# Reading a nanobody interface with YlbF, mutation by mutation

The starting design is a 124-residue nanobody that sits, in the model, against a helical surface of the cell fate regulator YlbF from Acidaminobacter, a member of the YheA/YmcA/DUF963 family. Every structure and outcome described here comes from computation, not from experiment.

Target sequence: MNVYDAANTLAHAIKNSEEYKNYKHMETAIKTHEPVKKMIDDFHAKQFELQKKQLSGETPSEFEMKQLQKLAETASVDPLARDFLTAEMRFSLMMQDVSKILSDVMEVEKLQ

Starting nanobody: QVQLVESGGGLVQAGDSLRVSCAGSGFFFVFVILGWFRQAPGKEREFVASISSGGGTDYADSVRGRFTISRDNAESMMYLQMNSLKPEDTAVYYCAAEFETNGSGKLGGNIDYWGQGTQVTVSS

Here is the predicted structure of the unmutated complex.
């Protein structure tokens, strides 16, 4: 199996995972629930704001991180929002694990 | 990187109280059911207590009325207050987290993350 065939096989495995399927199911489920979608959009906007700071070399403050946690908690009062955010986090963590596997190969090349 | 780290274990006498803590990082506590398990030497790891993302609690019969589980999502901390300790409570205590995916509020047996454990020893 060449590298490109292996990459396509990985993409297929990801799309067939419970994490991906549940995330996509929940994405569809929230489409018609405007109050839930707004809570999620507010959380994502804050999350994106903090990511931009990190890319620019700033470290988000303890207060800013607690604000993000509060948005997640507020949204999670609604069961549909909670289920979506939970599914999103699970999928994100799976993708971090995949990225870590790939970074090991890059780290070996870096050391040479 | 997800981590769960226990602290607060130690040696106490029967009848004493002890509080163990679990600190989490790499995820938001609000998305998980949290729990405590324990393992005595030569025995299998057993359930002690759990607390859902919404705050609902569940306890093993052997500890009900003596132990209290709590969580502080803002500080990413979980606690187990252990009162009226008995020698049979001697064990390594483990923090556990499981994503809440079915709305039951109870641990489903597929623990996503474990801590390394903290020793609690109760002398007679």
């Amino acid at each position: 199996m060449n590298v490109y065939d292996a990459a396509n096989t990985l993409a297929h495995a990801i799309k067939n995972s419970e994490e991906y399927k549940n995330y996509k199911h929940m994405e569809t489920a929230i489409k018609t629930h405007e109050p839930v979608k707004k809570m999620i959009d507010d959380f994502h906007a804050k999350q994106f704001e903090l990511q931009k700071k990190q890319l620019s070399g700033e470290t988000p403050s303890e207060f800013e991180m607690k604000q993000l946690q509060k948005l997640a908690e507020t949204a999670s009062v609604d069961p549909l929002a909670r289920d979506f955010l939970t599914a999103e986090m699970r999928f994100s963590l799976m993708m971090q694990d995949v990225s870590k596997i790939l970074s090991d190969v890059m780290e070996v090349e870096k050391l040479q | 990187q997800v981590q769960l780290v226990e602290s607060g274990g130690g040696l106490v006498q029967a009848g004493d109280s002890l509080r163990v803590s679990c600190a989490g990082s790499g995820f938001f506590f609000v998305f998980v059911i949290l729990g405590w398990f324990r393992q005595a030497p030569g025995k299998e790891r057993e359930f002690v207590a759990s607390i859902s993302s919404g705050g609902g609690t569940d306890y093993a019969d052997s500890v009900r009325g003596r132990f209290t589980i709590s969580r502080d999502n803002a500080e990413s901390m979980m606690y187990l207050q252990m009162n009226s300790l008995k020698p049979e409570d001697t064990a390594v205590y483990y923090c556990a987290a499981e994503f809440e995916t079915n709305g039951s509020g109870k641990l489903g047996g597929n623990i996503d993350y474990w801590g390394q454990g903290t020793q609690v020893t109760v002398s007679s």

Residues are numbered sequentially along each chain, not by an antibody scheme. The binder's CDR1 loop lays Phe28, Val30 and Phe31 on the target's helices, while CDR3 contributes Phe99. In the framework, Val2 rests on target Leu93, and Glu75 forms a salt bridge with target Lys66 while lying near the like-charged target Glu62.

Each mutant is built from and compared with the current lead, the best design so far, which at first is the starting design.

## Phe99 to Leu

The binder's Phe99 packs against target Thr86, Met89, Arg90 and Leu93. Does changing it to Leu improve predicted binding, or is it a liability?

It's a serious liability, and the model cannot place the mutant with confidence. Leucine is hydrophobic too, but probably lacks the broad, flat face needed to cover these residues.

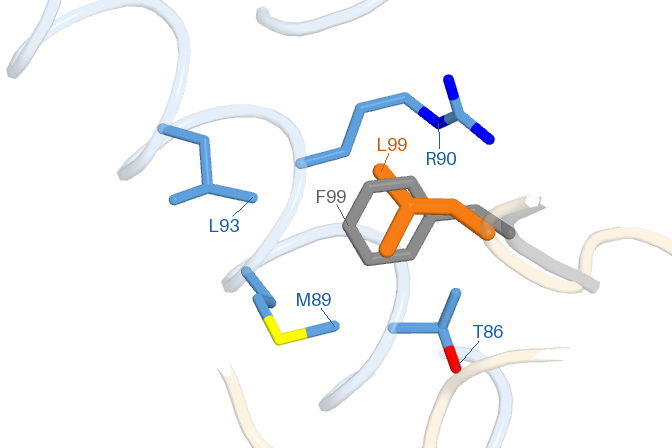
Binder Phe99 to Leu beside target Thr86, Met89, Arg90 and Leu93, with the old side chain gray, the new one orange and target residues blue. Dashes in these pictures mark polar contacts in a single prediction; only those that persist from model to model count as bonds in the text.

## Phe99 to Met

Methionine offers the same target patch a long, flexible side chain. Is the Phe99 to Met mutant a weaker or stronger predicted partner?

Far weaker, it appears, and no reliable pose emerges. Reach and flexibility seem to be poor substitutes for a rigid ring.

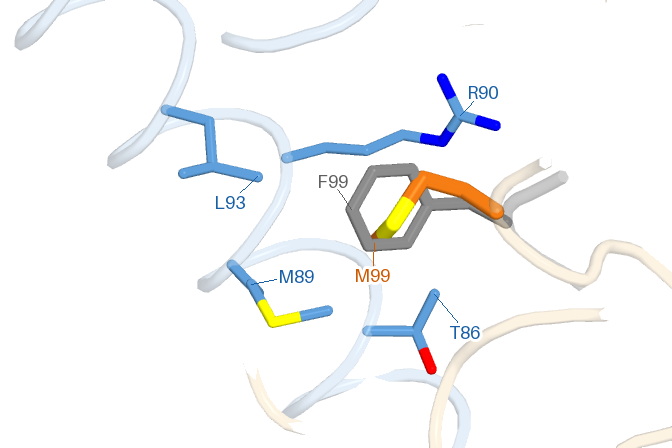
Binder Phe99 to Met beside target Thr86, Met89, Arg90 and Leu93.

## Phe31 to Val and Tyr113 to Leu

The binder's Phe31 lies against target Leu85, Thr86 and Met89, while Tyr113 in CDR3 only grazes target Leu93. Do Phe31 to Val and Tyr113 to Leu weaken predicted binding?

Yes, they do. Val31 merely brushes target Ala72, Ser76 and Leu85, Leu113 still grazes Leu93, and binder Phe28 loses target Gln69. New polar contacts, including a salt bridge from binder Asp112 to target Arg90, do not compensate. Valine may be too short for this site, though neither mutation is tested alone.

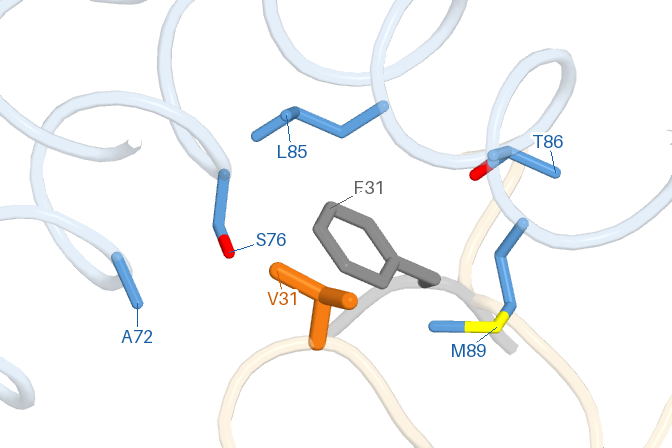
Binder Phe31 to Val beside target Ala72, Ser76, Leu85, Thr86 and Met89.

## Phe99 to Asn

Asparagine puts a small polar amide where the binder's ring meets target Met89, Leu93 and their neighbors. Does Phe99 to Asn improve modelled binding, or is it a liability?

It's a severe liability, leaving the docking uncertain. Burying an amide is costly without hydrogen-bond partners, and it probably covers too little of the patch.

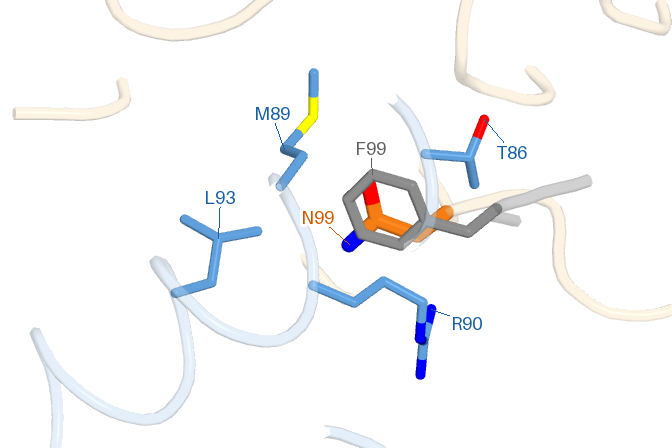
Binder Phe99 to Asn beside target Thr86, Met89, Arg90 and Leu93.

## Phe28 to Leu

The binder's Phe28 contacts target Leu68, Gln69 and Met89. Is the Phe28 to Leu mutant a weaker or stronger predicted partner?

Apparently neither, so the current lead stays. Leu28 packs against target Phe43 and Gln69, and binder Asn73 gains a hydrogen bond to target Glu73. This site seems able to accept a smaller hydrophobic group by trading contacts.

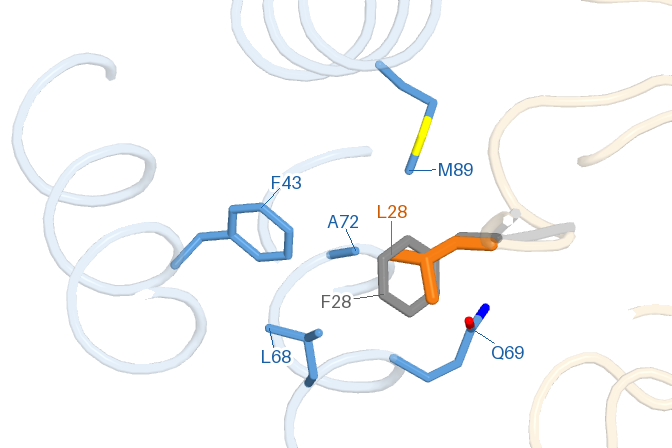
Binder Phe28 to Leu beside target Phe43, Leu68, Gln69, Ala72 and Met89.

## Phe28 to Leu and Phe99 to Met

These two binder rings both touch target Met89. Does combining Phe28 to Leu with Phe99 to Met weaken computed binding?

Yes, sharply, and the model finds no convincing placement. The single mutants point to Met99, which is very damaging alone, whereas Leu28 alone is neutral.

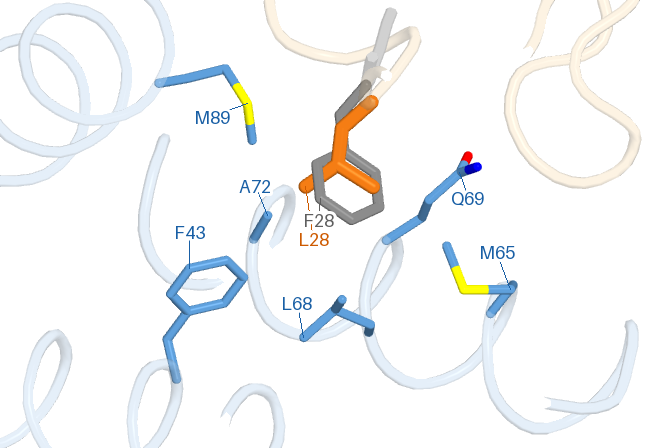
Binder Phe28 to Leu near target Phe43, Met65, Leu68, Gln69 and Met89.

## Phe28 to Leu, Gly54 to Thr and Phe99 to Tyr

Unlike the two phenylalanines, the binder's Gly54 in CDR2 has no steady target contact. Do Phe28 to Leu, Gly54 to Thr and Phe99 to Tyr improve predicted binding, or are they a liability?

They're a liability, and the pose is unreliable. Tyrosine's hydroxyl may fit poorly, or threonine may strain a loop that needs glycine's flexibility. This mutant cannot separate those explanations.

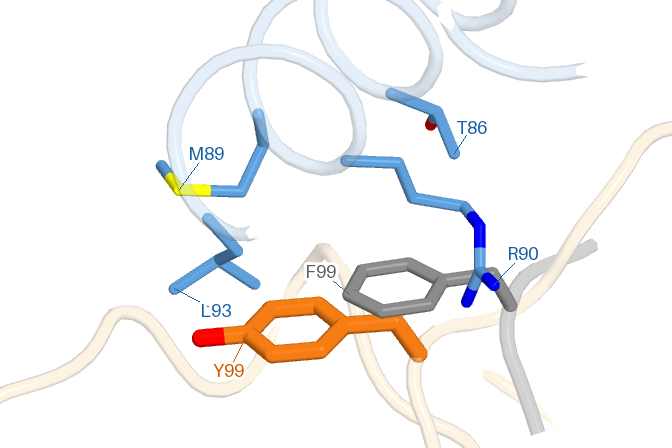
Binder Phe99 to Tyr beside target Thr86, Met89, Arg90 and Leu93.

## Val30 to Asn, Phe31 to Val and Phe99 to Val

The binder's Val30 rests on target Ala72 and Glu73, while Phe31 and Phe99 share target Thr86 and Met89. With Val30 to Asn, Phe31 to Val and Phe99 to Val, is the mutant a weaker or stronger predicted partner?

Much weaker, it appears, with no dependable pose. Shrinking both rings while making position 30 polar probably removes too much hydrophobic surface.

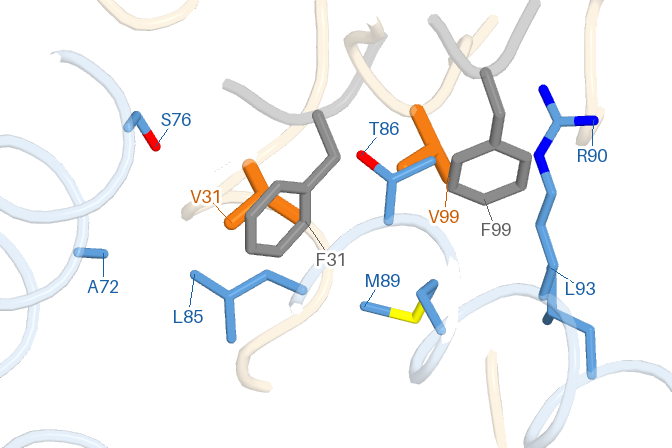
Binder Phe99 to Val and Phe31 to Val near target Leu85, Thr86, Met89, Arg90 and Leu93.

## Phe28 to Leu, Phe31 to Pro and Gly54 to Leu

The binder's Phe28 and Phe31 both meet target Met89, and Gly54 makes no lasting contact. Do Phe28 to Leu, Phe31 to Pro and Gly54 to Leu weaken modelled binding?

Yes, greatly, and the mutant cannot be docked confidently. Proline restricts the backbone, and replacing glycine can too, so either loop may be distorted.

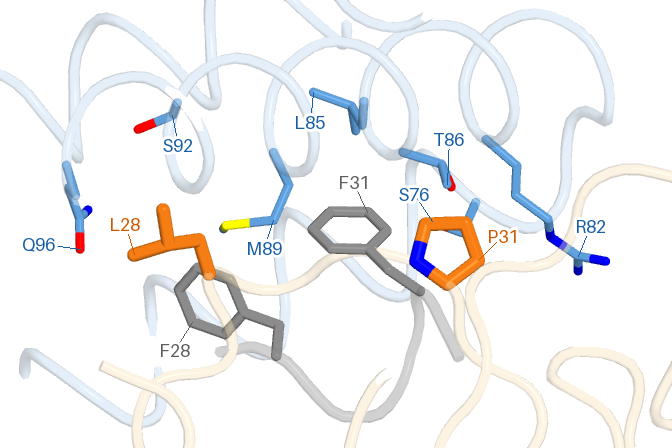
Binder Phe31 to Pro and Phe28 to Leu, laid onto the earlier design's pose, near target Arg82, Leu85, Thr86 and Met89.

## Ser53 to Arg

The binder's Ser53, in CDR2, only just reaches target Arg82. Does Ser53 to Arg improve predicted binding, or is it a liability?

It improves predicted binding, and this mutant becomes the current lead. Arg53 packs against target Arg82, forms a salt bridge with Asp83 and hydrogen-bonds to Thr86. Binder Asn73 also gains a backbone hydrogen bond with target Gln69. Arginine's reach and multiple hydrogen-bond donors apparently outweigh the cost of bringing two positive charges together.

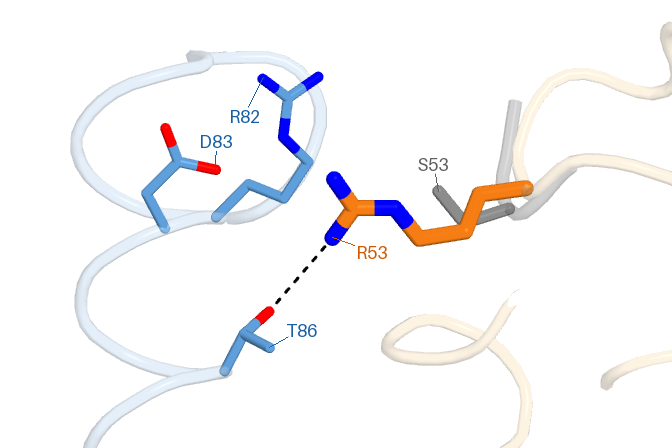
Binder Ser53 to Arg beside target Arg82, Asp83 and Thr86.

## Phe28 to Tyr and Phe31 to Leu

In the current lead, binder Phe28 contacts target Phe43, Leu68, Gln69, Ala72 and Met89, and Phe31 contacts Leu85, Thr86 and Met89. Do Phe28 to Tyr and Phe31 to Leu make a weaker or stronger predicted partner?

Stronger, it appears, and both mutations join Arg53 in the current lead. Tyr28 keeps its packing partners except Gln69 and adds a hydrogen bond to target Gln47, while Leu31 retains all three of its own. Binder Phe27 and Phe29 gain backbone hydrogen bonds with target Gln69, and Val30 reaches target Ser76. Binder Arg53 loses its salt bridge, and Asn73 its bond to Gln69. CDR1 seems better seated, but the credit belongs to the pair.

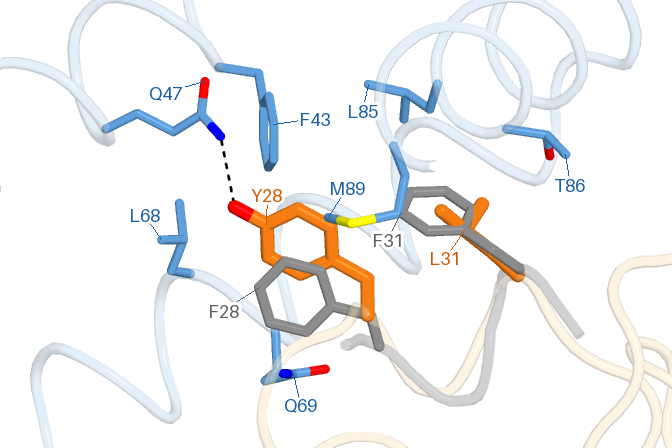
Binder Phe28 to Tyr and Phe31 to Leu among target Phe43, Gln47, Leu68, Gln69, Leu85, Thr86 and Met89.

## Val30 to Ala, Gly109 to Lys and Asn110 to Asp

The binder's Val30 now touches target Ala72, Glu73 and Ser76, while Gly109 and Asn110 in CDR3 have no steady contacts. Do Val30 to Ala, Gly109 to Lys and Asn110 to Asp weaken computed binding?

No, they strengthen it in the prediction, and all three pass into the current lead. Ala30 keeps only target Glu73, Lys109 and Asp110 make no lasting contact, and binder Leu31 loses target Thr86. The contacts do not explain this gain.

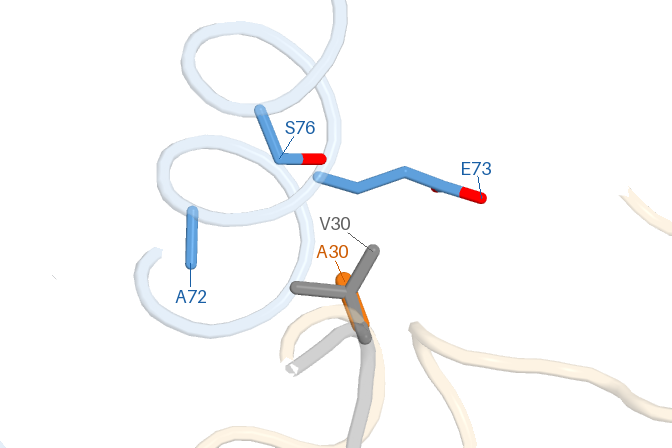
Binder Val30 to Ala beside target Ala72, Glu73 and Ser76.

## Tyr28 to Lys

The binder's Tyr28 nestles among target Phe43, Leu68, Ala72 and Met89 and hydrogen-bonds to Gln47. Does Tyr28 to Lys improve predicted binding, or is it a liability?

It's a major liability, with no trustworthy pose. A site that accepts phenylalanine, leucine and tyrosine probably offers a charged amine too little to repay leaving water.

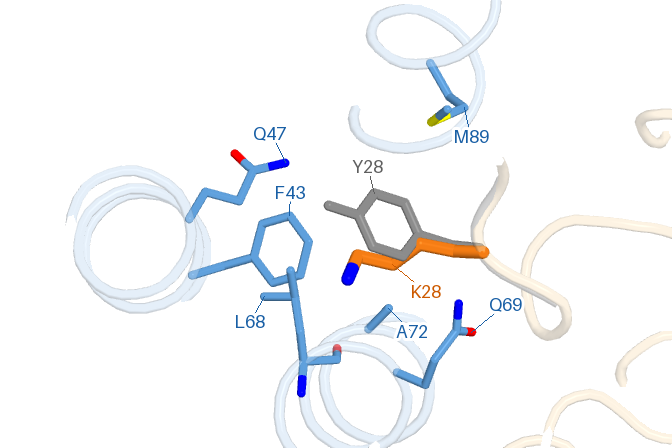
Binder Tyr28 to Lys, laid onto the earlier design's pose, near target Phe43, Gln47, Leu68, Ala72 and Met89.

## Phe27 to Arg

The binder's Phe27 packs against target Met89 and has a backbone hydrogen bond with target Gln69. Is the Phe27 to Arg mutant a weaker or stronger predicted partner?

Far weaker, it appears, and its placement is uncertain. Arginine could in principle keep the backbone bond, so the likelier problem is a charge replacing a hydrophobic ring that may also shape CDR1.

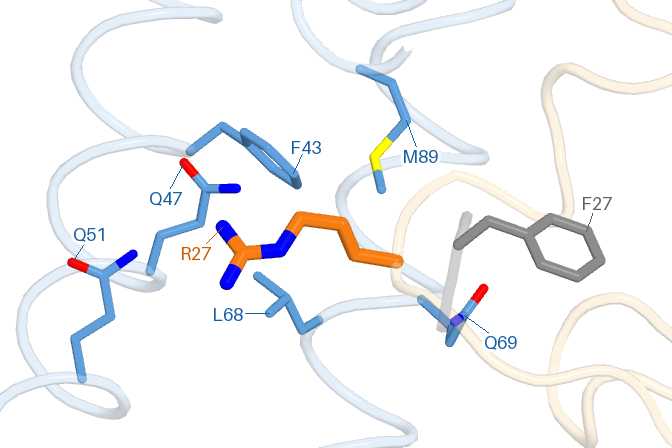
Binder Phe27 to Arg, laid onto the earlier design's pose, near target Phe43, Gln47, Leu68, Gln69 and Met89.

## Val32 to Thr, Gly108 to Arg and Tyr113 to Lys

The binder's Val32 and Gly108 make no steady contact, and Tyr113 skims target Leu93. Do Val32 to Thr, Gly108 to Arg and Tyr113 to Lys weaken modelled binding?

Yes, they do. Thr32 only grazes target Met89, Lys113 has no stable partner, and Arg108 approaches the like-charged target Arg90. Binder Phe99 loses target Thr86, although Arg53 regains its salt bridge with target Asp83. Repulsion may contribute, since Arg108 has none of the compensating contacts that Arg53 makes.

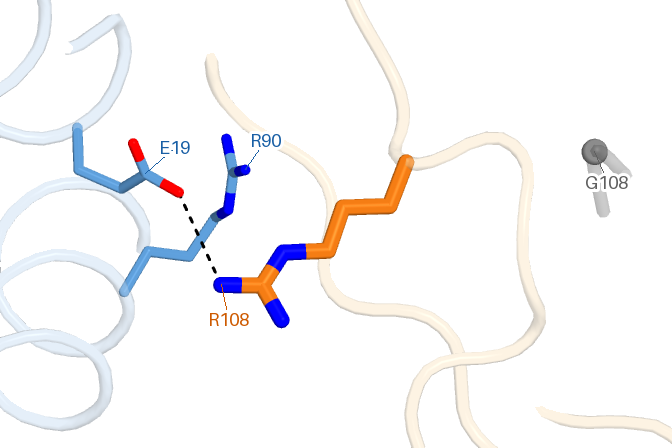
Binder Gly108 to Arg near target Glu19 and Arg90, with the old binder laid onto the new pose.

## Leu31 to Phe, Arg53 to Lys and Thr101 to Ser

The binder's Leu31 contacts target Leu85 and Met89, Arg53 engages target Arg82 and Thr86, and Thr101 rests on target Arg90. Do Leu31 to Phe, Arg53 to Lys and Thr101 to Ser improve predicted binding, or are they a liability?

They're a heavy liability. Phe31 adds target Ala72, Ser76 and Thr86, and binder Ala30 regains Ala72. However, Lys53 keeps only the charge repulsion with Arg82, and Ser101 lets go of Arg90. Hydrogen bonds from binder Phe29 to target Gln69 and binder Asn73 to target Glu73 also disappear. These losses seem to outweigh the extra packing.

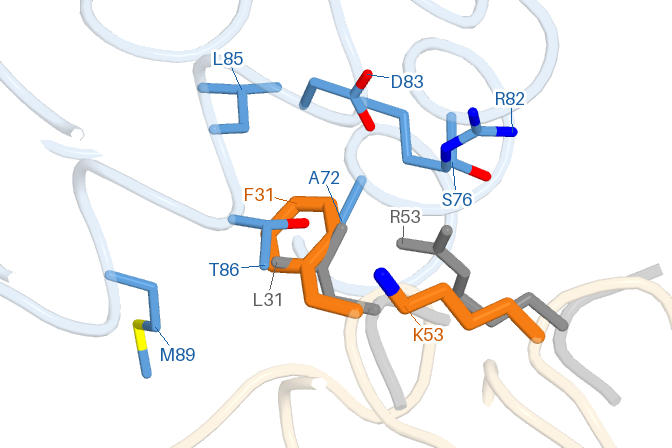
Binder Leu31 to Phe and Arg53 to Lys near target Ala72, Ser76, Arg82, Asp83, Leu85, Thr86 and Met89.

## Tyr28 to Ile, Leu31 to Asn and Phe99 to Tyr

The binder's Tyr28, Leu31 and Phe99 all pack against target Met89. With Tyr28 to Ile, Leu31 to Asn and Phe99 to Tyr, is the mutant a weaker or stronger predicted partner?

Much weaker, it appears, and the model settles on no clear pose. Losing one ring and adding two polar groups probably disrupts the hydrophobic cluster, though no single mutation can be blamed.

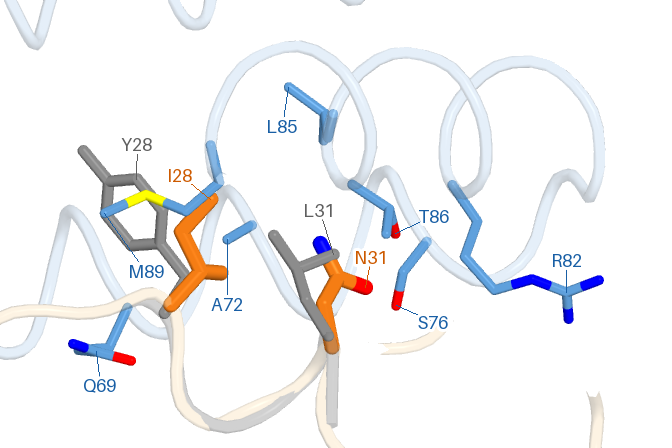
Binder Tyr28 to Ile and Leu31 to Asn, laid onto the earlier design's pose, near target Gln69, Ala72, Leu85, Thr86 and Met89.

## What this target wants from a binder

The best design carries Phe28 to Tyr, Val30 to Ala, Phe31 to Leu, Ser53 to Arg, Gly109 to Lys and Asn110 to Asp. It is predicted to be far better than the start, although confidence in its interface is only moderate.

Final nanobody: QVQLVESGGGLVQAGDSLRVSCAGSGFYFALVILGWFRQAPGKEREFVASISRGGGTDYADSVRGRFTISRDNAESMMYLQMNSLKPEDTAVYYCAAEFETNGSGKLGKDIDYWGQGTQVTVSS

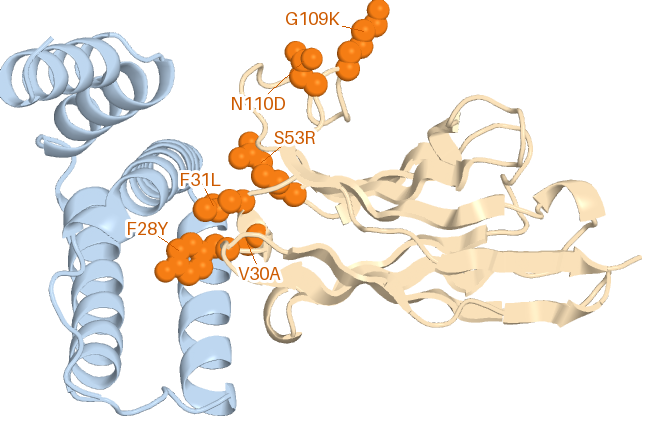
The whole final complex, with the target pale blue, the binder pale orange and side chains that differ from the start as orange spheres.

The predictions favor a hydrophobic cluster around target Met89, built from binder positions 27, 28, 31 and 99. Phenylalanine is preferred at 99, where every mutant with a replacement fares worse, and is worth keeping at 27. Position 28 suits a sizeable uncharged side chain, with tyrosine also reaching target Gln47. Leucine serves at 31 alongside that tyrosine, and alanine suffices at 30.

Around this core, the predictions favor arginine at binder position 53, facing target Arg82 and Thr86. The best design also keeps CDR1 backbone bonds to target Gln69, and pairs binder Asn73 with target Glu73, Glu75 with target Lys66, and Thr101 with target Arg90.

They argue against replacing the ring at 99 and against positive charges at 27 or 28. More tentatively, since the evidence comes from combined mutations, they disfavor valine, proline or asparagine at 31, lysine at 53, and an uncompensated positive charge near target Arg90.